# Sequential CDR swaps in an antibody Fv against a HEAT repeat domain-containing protein

The target was a HEAT repeat domain-containing protein from Candidatus Melainabacteria bacterium; the sequence shown may be one domain of it.

Target sequence: MLNQKDEEIRKKISIELCENLVYRLNPLQKKETKIGALIAIKNLIKESKINDPILENCLIDAIIDNDVEIRLLIHQIIKEIANPHIIELLKIKLNNDETNDSVKKEIEELLHSF

Starting design, an antibody Fv with heavy (H:) and light (L:) chains, each numbered sequentially: VH: EVQLQQSGPELVKPGASVKMSCKASGYIFTVNTMHWVKQKPGQGLEWIGYILALYDYTKYNEKFKGKATLTSDKSSSTAYMELSSLTSEDSAVYYCARDYTFGYWGQGTLVTVSA VL: DIVMTQSPATLSVTPGDRVSLSCRASQSVENGLHWYRQKSHESPRLLIKYIMVLMSGIPSRFSGSGSGSDFTLSINSVEPEDVGVYYCQNGLNYPYTFGSGTKLEIK

All structures and binding effects reported here were computed; none were measured.

## 1. H:T33R + H:Y57D + L:E30D

Should H:T33R + H:Y57D + L:E30D be adopted in the starting design, which was the first working design, the target was predicted to be held more tightly. H:Thr33 in CDR-H1 had made no steady contact; H:Arg33 packed on target Glu19, a helix residue, and formed a salt bridge with it. In CDR-H2, H:Tyr57 had packed on target Ile15, which H:Asp57 only grazed. L:Asp30 in CDR-L1 kept the hydrogen bond that L:Glu30 had made to target Tyr23. Hydrogen bonds from H:Tyr50 and L:Tyr94 to target Glu19 were lost. The opposite charges of arginine and glutamate probably helped, although the three swaps were not separated. All three were carried forward.

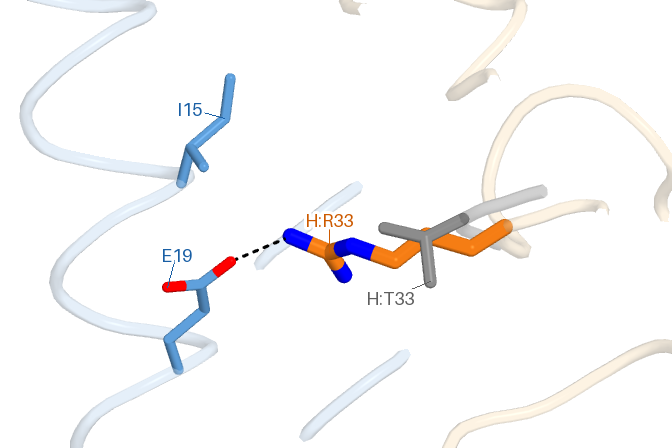
Close-up of H:T33R near target Ile15 and Glu19, with the old side chain in gray, the new one in orange and the target's residues in blue. Each close-up shows one of several predicted models, with close polar atoms joined by dashes; only those that persist from model to model count as bonds in the text.

## 2. H:D99N + H:Y100F

H:D99N + H:Y100F, when placed in the working design, was predicted to shift binding to the target favorably. Both residues lie in CDR-H3. H:Asp99 had sat close to target Asp61, a residue of like charge; H:Asn99 was neutral and made only slight contact there. H:Tyr100 had packed on target Val22, whereas H:Phe100 packed on Cys18, Glu19 and Val22. Relief of the repulsion between two acids may have contributed, as may the wider packing of the phenylalanine, but the pair was tried together. Both swaps joined the working design.

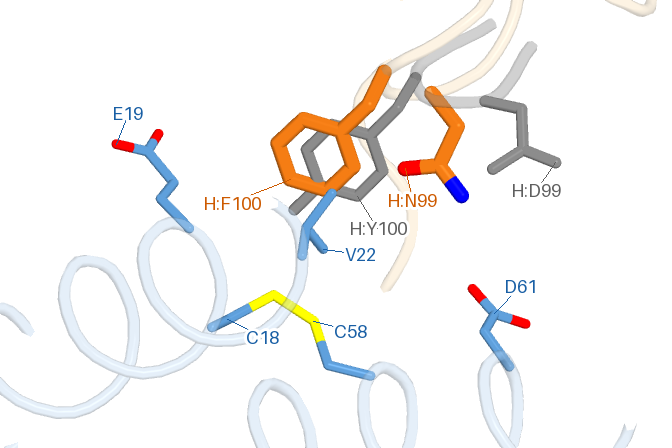
Close-up of H:Y100F and H:D99N with target Cys18, Glu19, Val22, Cys58 and Asp61.

## 3. H:F100Y + L:N31L + L:Y50N

Against the working design, H:F100Y + L:N31L + L:Y50N was predicted to lose heavily on binding. The variant could not be placed reliably on the target, so its new contacts are unknown. At stake were the packing of H:Phe100 on target Cys18, Glu19 and Val22, the hydrogen bond from L:Asn31 (CDR-L1) to Asn26 with its packing on Leu28, and the packing of L:Tyr50 (CDR-L2) on Asn26 and Pro27. Leucine cannot replace the side-chain hydrogen bonding of asparagine, which may be part of the cause. The working design was unchanged.

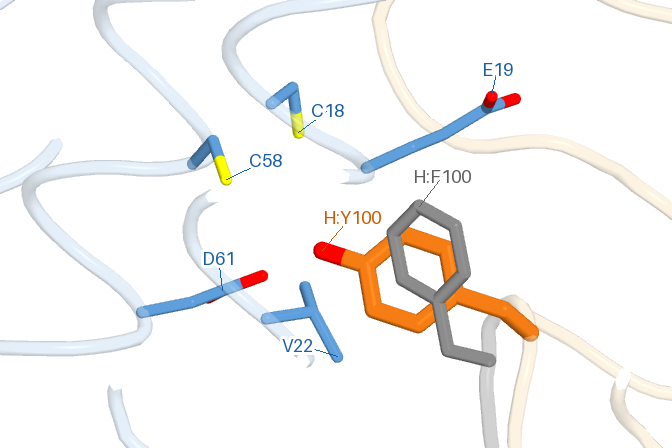
Close-up of H:F100Y with target Cys18, Glu19, Val22, Cys58 and Asp61.

## 4. H:L54T + H:Y55L

Should H:L54T + H:Y55L be adopted, the target was predicted to be held far more weakly. Both positions are in CDR-H2. H:Leu54 had packed on target Pro53 and Ile54; H:Tyr55 had packed on Lys11, Asp52 and Ile54 and hydrogen-bonded to Asp52. No dependable placement was obtained for the variant. The leucine at 55 could not hydrogen-bond through its side chain, a likely handicap beside Asp52, though the swap at 54 may have mattered as well. Neither was kept.

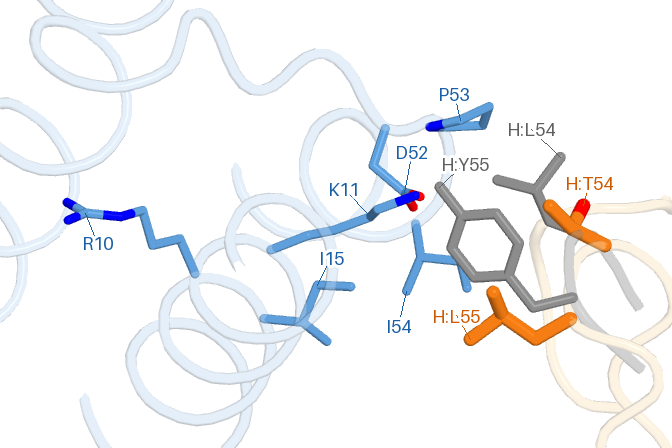
Close-up of H:Y55L and H:L54T with target Arg10, Lys11, Ile15, Asp52, Pro53 and Ile54.

## 5. H:I28V + H:V31I + L:Y50D

H:I28V + H:V31I + L:Y50D, when placed in the working design, was predicted to shift binding strongly and unfavorably. In CDR-H1, H:Ile28 had packed on target Glu88, Leu89 and Ile92, and H:Val31 on Pro53, Ile54 and Asn57, with a hydrogen bond from its backbone to Asn57. L:Tyr50 had packed on Asn26 and Pro27. The model gave no trustworthy pose for the variant. The two heavy-chain swaps were small and stayed nonpolar, while L:Y50D exchanged a large aromatic ring for a small charged group; that last change is perhaps the more disruptive, but nothing isolates it. The working design stood.

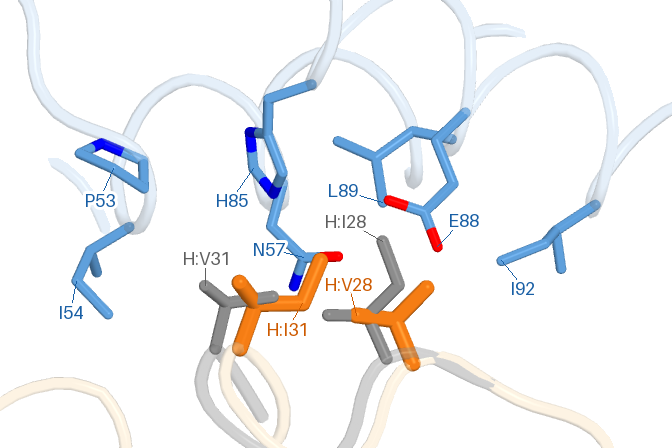
Close-up of H:V31I and H:I28V, the variant laid onto the earlier design's pose, with target Pro53, Ile54, Asn57, His85, Glu88, Leu89 and Ile92.

## 6. H:N32Y + H:G103K + L:M52S

Against the working design, H:N32Y + H:G103K + L:M52S was predicted to lose on binding. On the heavy chain, contacts had grown. H:Asn32 had hydrogen-bonded to target Asn57; H:Tyr32 packed on Asn57 and Asp61 and hydrogen-bonded to Asp61. H:Gly103 had made no steady contact, while H:Lys103 formed salt bridges with Asp97 and Glu98. On the light chain, L:Met52 had packed on Leu28, which L:Ser52 scarcely reached. The small, polar serine was probably a poor partner for Leu28, yet the contacts do not show why this outweighed the gains. None of the swaps was retained.

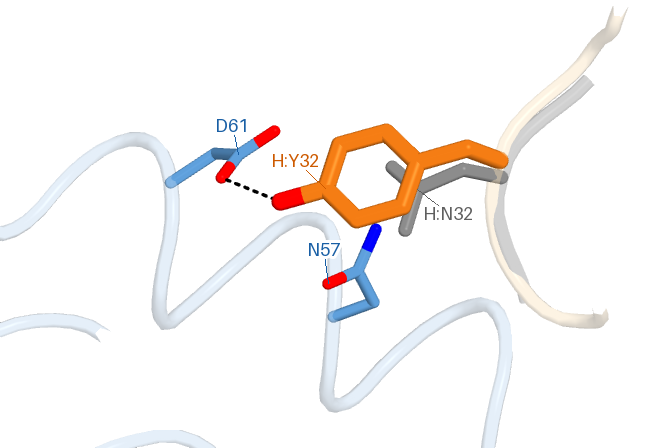
Close-up of H:N32Y with target Asn57 and Asp61.

## 7. H:Y55E + L:I51F + L:Y94V

Should H:Y55E + L:I51F + L:Y94V be adopted, the target was predicted to be held far more weakly. H:Tyr55 had packed on target Lys11, Asp52 and Ile54 and hydrogen-bonded to Asp52. L:Ile51 had packed on Leu28, and L:Tyr94 in CDR-L3 had made only marginal contact with Glu19. The variant's position on the target was too uncertain to read. A glutamate at H:55 would bring negative charge towards Asp52, a plausible source of repulsion, but the light-chain swaps cannot be excluded. The working design was left as it was.

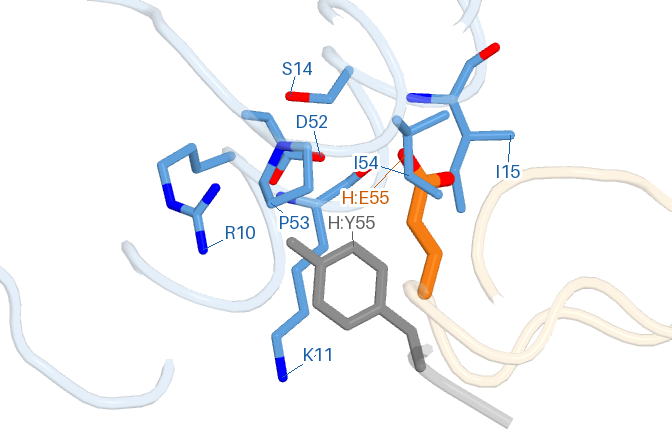
Close-up of H:Y55E, the variant laid onto the earlier design's pose, with target Arg10, Lys11, Ser14, Ile15, Asp52, Pro53 and Ile54.

## 8. H:Y55G + H:N99A + L:N31F

H:Y55G + H:N99A + L:N31F, when placed in the working design, was predicted to shift binding strongly and unfavorably. Glycine offers no side chain to replace the packing of H:Tyr55 on target Lys11, Asp52 and Ile54 or its hydrogen bond to Asp52, and this probably accounts for some of the loss. H:Asn99 had made only light contact with Asp61. L:Asn31 had hydrogen-bonded to Asn26 and packed on Leu28. No firm pose emerged for the variant, so the three effects could not be told apart. All were dropped.

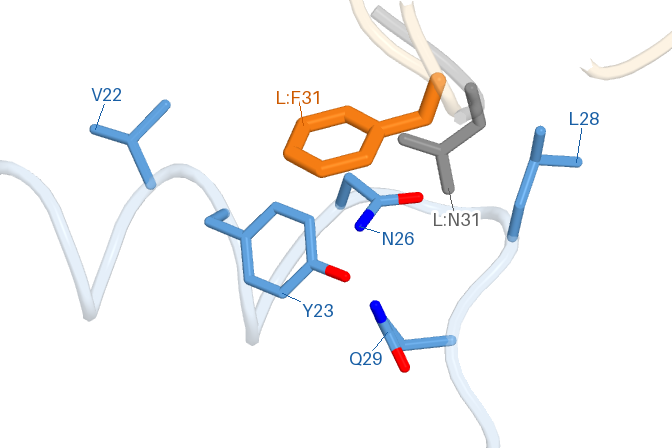
Close-up of L:N31F with target Val22, Tyr23, Asn26, Leu28 and Gln29.

## 9. L:G32V + L:M52L + L:S56K

Against the working design, L:G32V + L:M52L + L:S56K was predicted to win on binding. L:Gly32 in CDR-L1 had made no steady contact; L:Val32 packed on target Tyr23. In CDR-L2, L:Leu52 packed on Leu28 as L:Met52 had. L:Ser56 had only brushed Glu98, whereas L:Lys56 packed on it and hydrogen-bonded to the backbone of Asp97. L:Asp30 also gained packing on Tyr23, and L:Tyr50 on Leu28. A positive lysine suits this acidic loop, which may explain part of the gain, though the swaps were not tested singly. All three entered the working design.

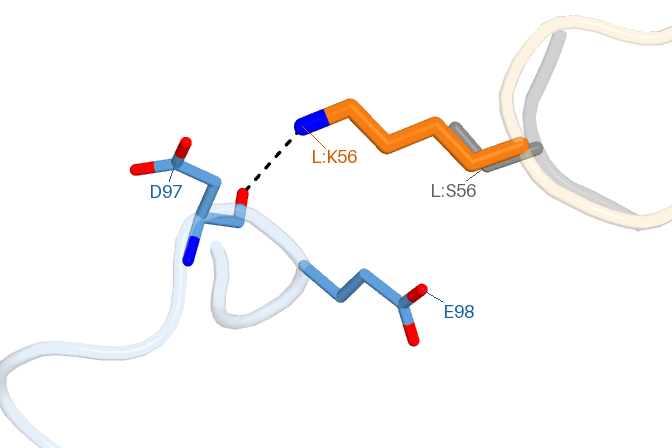
Close-up of L:S56K with target Asp97 and Glu98.

## 10. H:R33Y + L:Y50L + L:K56H

Should H:R33Y + L:Y50L + L:K56H be adopted, the target was predicted to be held more weakly. H:Arg33 had packed on target Glu19 and formed a salt bridge with it; H:Tyr33 kept the packing but offered a hydrogen bond instead. L:Tyr50 had packed on Asn26, Pro27 and Leu28, while L:Leu50 packed on Tyr23, Arg24 and Asn26, with a backbone hydrogen bond to Asn26. L:His56 still packed on Glu98 but lost the hydrogen bond to the backbone of Asp97. Elsewhere, H:Leu52 and H:Asp57 lost packing on Ile15, and H:Tyr55 on Lys11. Loss of the charge pairing at Glu19 is one likely contributor. The working design was retained.

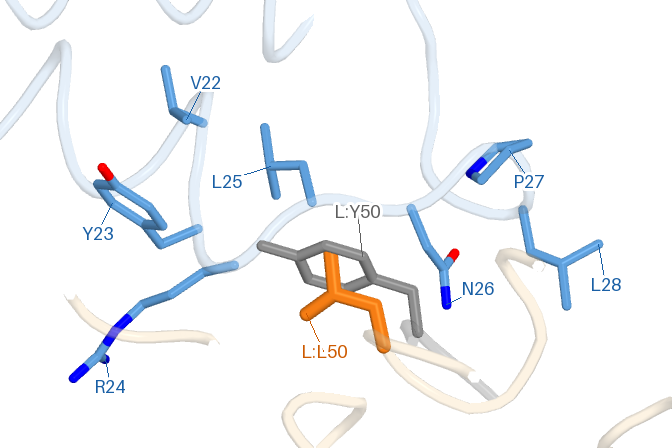
Close-up of L:Y50L with target Val22, Tyr23, Arg24, Leu25, Asn26, Pro27 and Leu28.

## 11. H:Y55L + L:D30L + L:I51H

H:Y55L + L:D30L + L:I51H, when placed in the working design, was predicted to shift binding strongly and unfavorably. Two hydrogen-bonding side chains were replaced by leucine: H:Tyr55, which had bonded to target Asp52 and packed on Lys11, Asp52 and Ile54, and L:Asp30, which had bonded to and packed on Tyr23. L:Ile51 had packed on Leu28. The variant had no reliable placement. Leucine's inability to form side-chain hydrogen bonds fits the result, without showing which swap cost most. None was adopted.

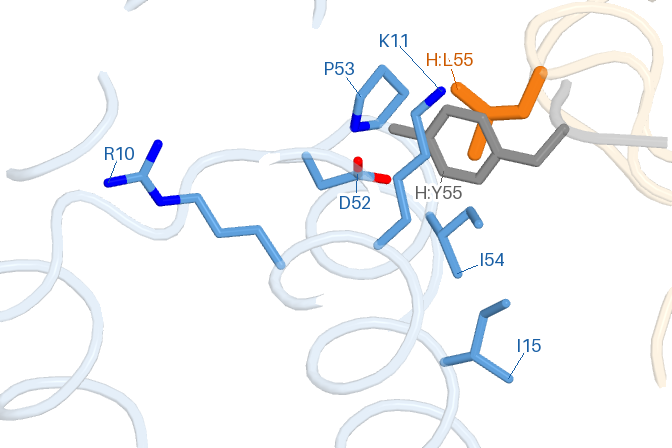
Close-up of H:Y55L with target Arg10, Lys11, Ile15, Asp52, Pro53 and Ile54.

## 12. H:V31I + H:L54Y + L:V32G

Against the working design, H:V31I + H:L54Y + L:V32G was predicted to lose on binding. The heavy chain kept its contacts: H:Ile31 packed on target Pro53, Ile54 and Asn57 as H:Val31 had, added Leu89 and preserved the backbone hydrogen bond to Asn57, and H:Tyr54 packed on Pro53 and Ile54 as H:Leu54 had. H:Tyr55 even gained packing on Ile15 and a backbone hydrogen bond to Lys11. The visible deficit was at L:32, where glycine had no side chain to pack on Tyr23. That may explain the loss, but a hidden cost on the heavy chain remains possible. The working design did not change.

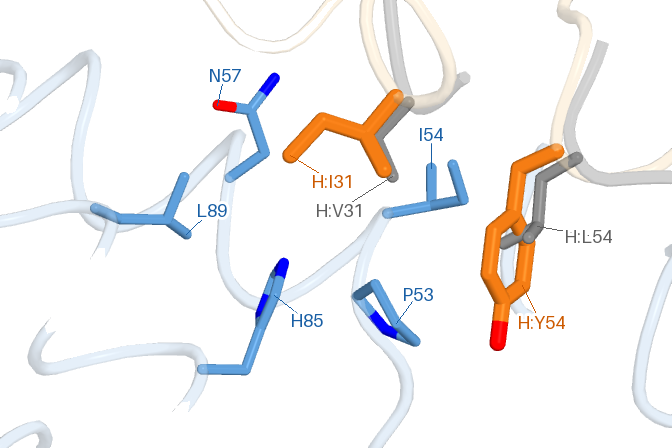
Close-up of H:V31I and H:L54Y with target Pro53, Ile54, Asn57, His85 and Leu89.

## 13. H:R33T + H:D57Y + L:V32A

Should H:R33T + H:D57Y + L:V32A be adopted, the target was predicted to be held far more weakly. H:Thr33 made no steady contact, so the salt bridge and packing of H:Arg33 on target Glu19 disappeared. H:Tyr57 packed on Ile15, as H:Asp57 had. L:Ala32 lost the packing of L:Val32 on Tyr23. H:Phe100 also lost Cys18 and Val22, and L:Asp30 its packing on Tyr23; a new hydrogen bond from H:Tyr50 to Glu19 did not compensate. Threonine carries no charge to pair with Glu19, probably an important part of the deficit. The swaps were not kept.

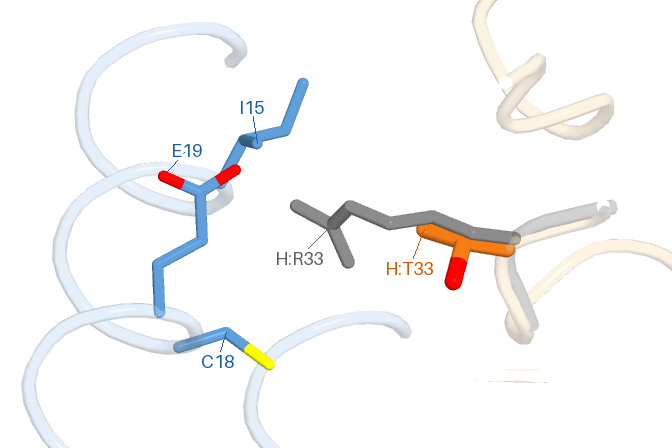
Close-up of H:R33T with target Ile15, Cys18 and Glu19.

## 14. H:V31I + H:R33N + L:D30E

H:V31I + H:R33N + L:D30E, when placed in the working design, was predicted to shift binding strongly and unfavorably. H:Val31 had packed on target Pro53, Ile54 and Asn57 and made its backbone hydrogen bond to Asn57; H:Arg33 had packed on and salt-bridged Glu19; L:Asp30 had hydrogen-bonded to and packed on Tyr23. The variant was not modelled in a dependable position. Asparagine is neutral and could not restore the salt bridge, a likely factor among three untangled changes. The working design stayed in place.

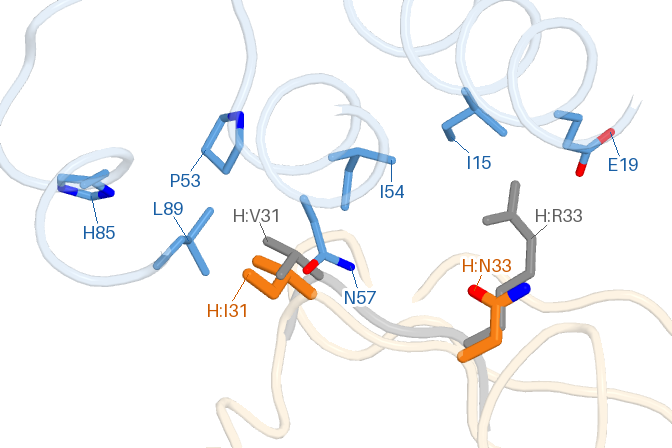
Close-up of H:V31I and H:R33N with target Ile15, Glu19, Pro53, Ile54, Asn57, His85 and Leu89.

## 15. H:R33N + L:N31D + L:Y50L

Against the working design, H:R33N + L:N31D + L:Y50L was predicted to lose heavily on binding. The swaps touched the H:Arg33 salt bridge with target Glu19, the L:Asn31 hydrogen bond to Asn26 and packing on Leu28, and the L:Tyr50 packing on Asn26, Pro27 and Leu28. With no credible pose, their replacements' contacts could not be judged. Loss of the positive charge opposite Glu19 is again a reasonable suspect, but not an isolated one. Nothing was carried forward.

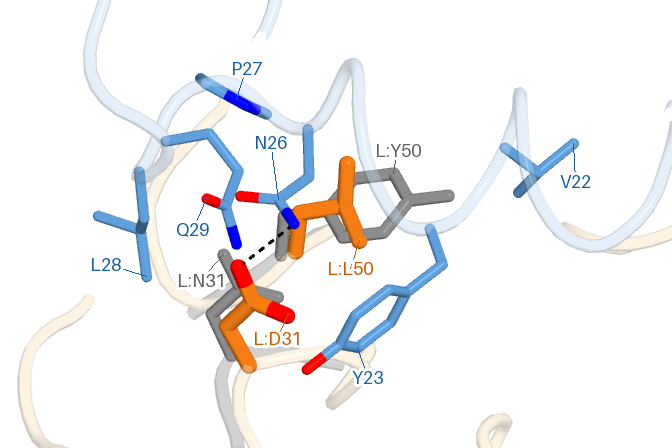
Close-up of L:Y50L and L:N31D with target Val22, Tyr23, Asn26, Pro27, Leu28 and Gln29.

## 16. H:V31M + L:L92H + L:Y94H

Should H:V31M + L:L92H + L:Y94H be adopted, the target was predicted to be held far more weakly. H:Val31 had packed on target Pro53, Ile54 and Asn57, with a backbone hydrogen bond to Asn57. In CDR-L3, L:Leu92 had packed on Tyr23 and L:Tyr94 had hydrogen-bonded to Glu19. The model left the variant's placement unresolved. Histidine is more polar than leucine and may have suited the packing on Tyr23 less well, but the design does not separate the three positions. The working design was kept.

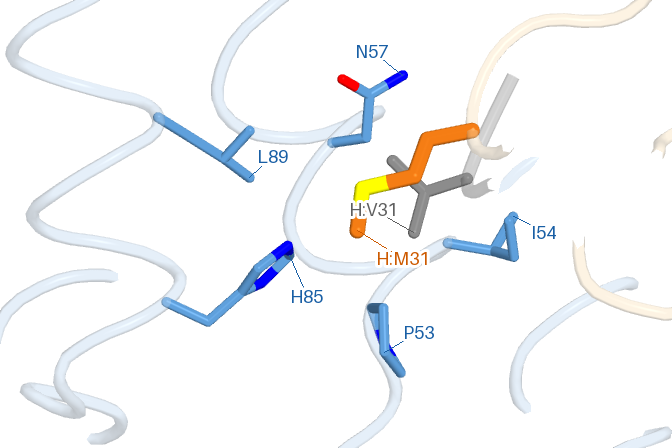
Close-up of H:V31M with target Pro53, Ile54, Asn57, His85 and Leu89.

## 17. H:R33T + H:N99D + L:L52S

H:R33T + H:N99D + L:L52S, when placed in the working design, was predicted to shift binding strongly and unfavorably. H:Thr33 lost both the packing and the salt bridge of H:Arg33 with target Glu19. H:Asp99 again lay close to Asp61, and L:Ser52 scarcely touched Leu28, on which L:Leu52 had packed. H:Phe100 lost Cys18, while H:Tyr55 gained Ile15. Charge probably worked against this design twice, through a lost attraction and a restored repulsion, though the shares are unknown. All three swaps were set aside.

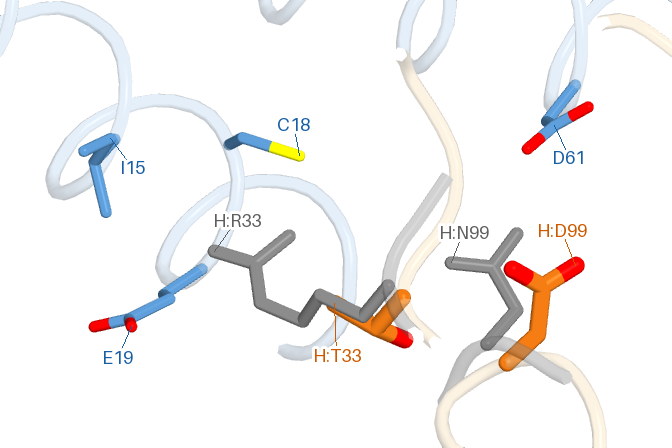
Close-up of H:R33T and H:N99D with target Ile15, Cys18, Glu19 and Asp61.

## 18. L:D30L + L:Y94F

Against the working design, L:D30L + L:Y94F was predicted to lose heavily on binding. L:Leu30 still packed on target Tyr23 but lost the hydrogen bond of L:Asp30, and L:Phe94 lost the hydrogen bond of L:Tyr94 to Glu19. Packing also fell away between H:Asp57 and Ile15, H:Phe100 and Glu19, and L:Tyr50 and Leu28, and H:Glu1 came close to the like-charged Asp97. Both new side chains were unable to hydrogen-bond, which probably explains much of the loss. The working design was unchanged.

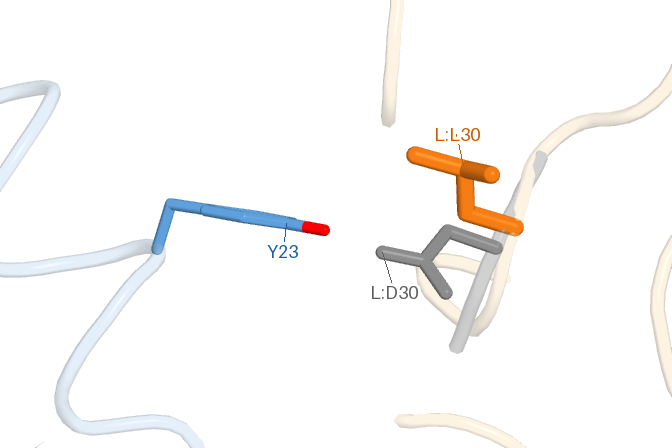
Close-up of L:D30L with target Tyr23.

## Best design and what the target favors

The best design was the one reached in design 9, predicted to bind far better than the start. It carried H:T33R, H:Y57D, H:D99N, H:Y100F, L:E30D, L:G32V, L:M52L and L:S56K.

Final sequence: VH: EVQLQQSGPELVKPGASVKMSCKASGYIFTVNRMHWVKQKPGQGLEWIGYILALYDDTKYNEKFKGKATLTSDKSSSTAYMELSSLTSEDSAVYYCARNFTFGYWGQGTLVTVSA VL: DIVMTQSPATLSVTPGDRVSLSCRASQSVDNVLHWYRQKSHESPRLLIKYILVLMKGIPSRFSGSGSGSDFTLSINSVEPEDVGVYYCQNGLNYPYTFGSGTKLEIK

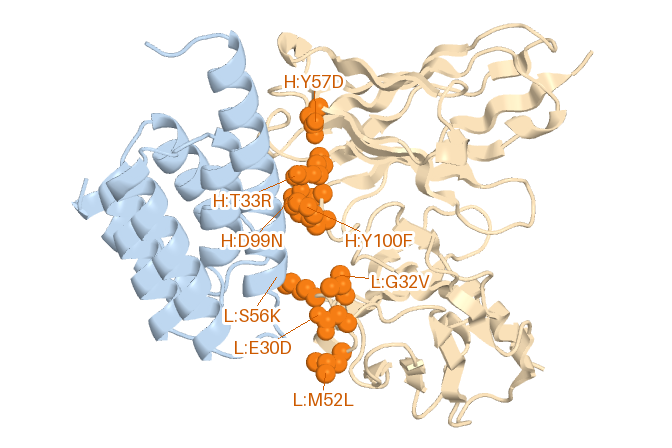
The whole final complex, with the target in pale blue, the binder in pale orange and the side chains that differ from the start as orange spheres.

The predictions favor a binder that matches the target's acidic residues with positive or neutral groups and covers its nonpolar surface closely. Because every design combined swaps, these lessons are tendencies, not isolated effects.

At H:33, arginine opposite target Glu19 was favored; every design that replaced it, with tyrosine, threonine or asparagine, was predicted to be weaker. At L:56, lysine suited the Asp97 and Glu98 loop better than serine or histidine in the combinations tried. More positive charge there was not a guaranteed gain, since H:G103K came with a predicted loss. Near Asp61, neutral asparagine at H:99 appeared preferable to aspartate.

H:Tyr55 should be kept: leucine, glutamate and glycine all accompanied large predicted losses, consistent with a need for both packing and a hydrogen bond to Asp52. Nonpolar side chains are favored at H:28, H:31 and H:54, which cover Ile54, Leu89 and their neighbors. Even conservative changes at H:31 never appeared in an improved design, though their own effect is unresolved. Phenylalanine at H:100 seems to fit the Cys18 and Val22 surface better than tyrosine.

On the light chain, the predictions favor aspartate at 30 and valine at 32 against Tyr23, asparagine at 31 for Asn26, tyrosine at 50 over Asn26 to Leu28, and isoleucine and leucine at 51 and 52 against Leu28. Tyrosine at 94 is best retained for Glu19. The changes to avoid are acids near Asp52 or Asp61, small polar groups facing Leu28, and the removal of side chains that hydrogen-bond to the target.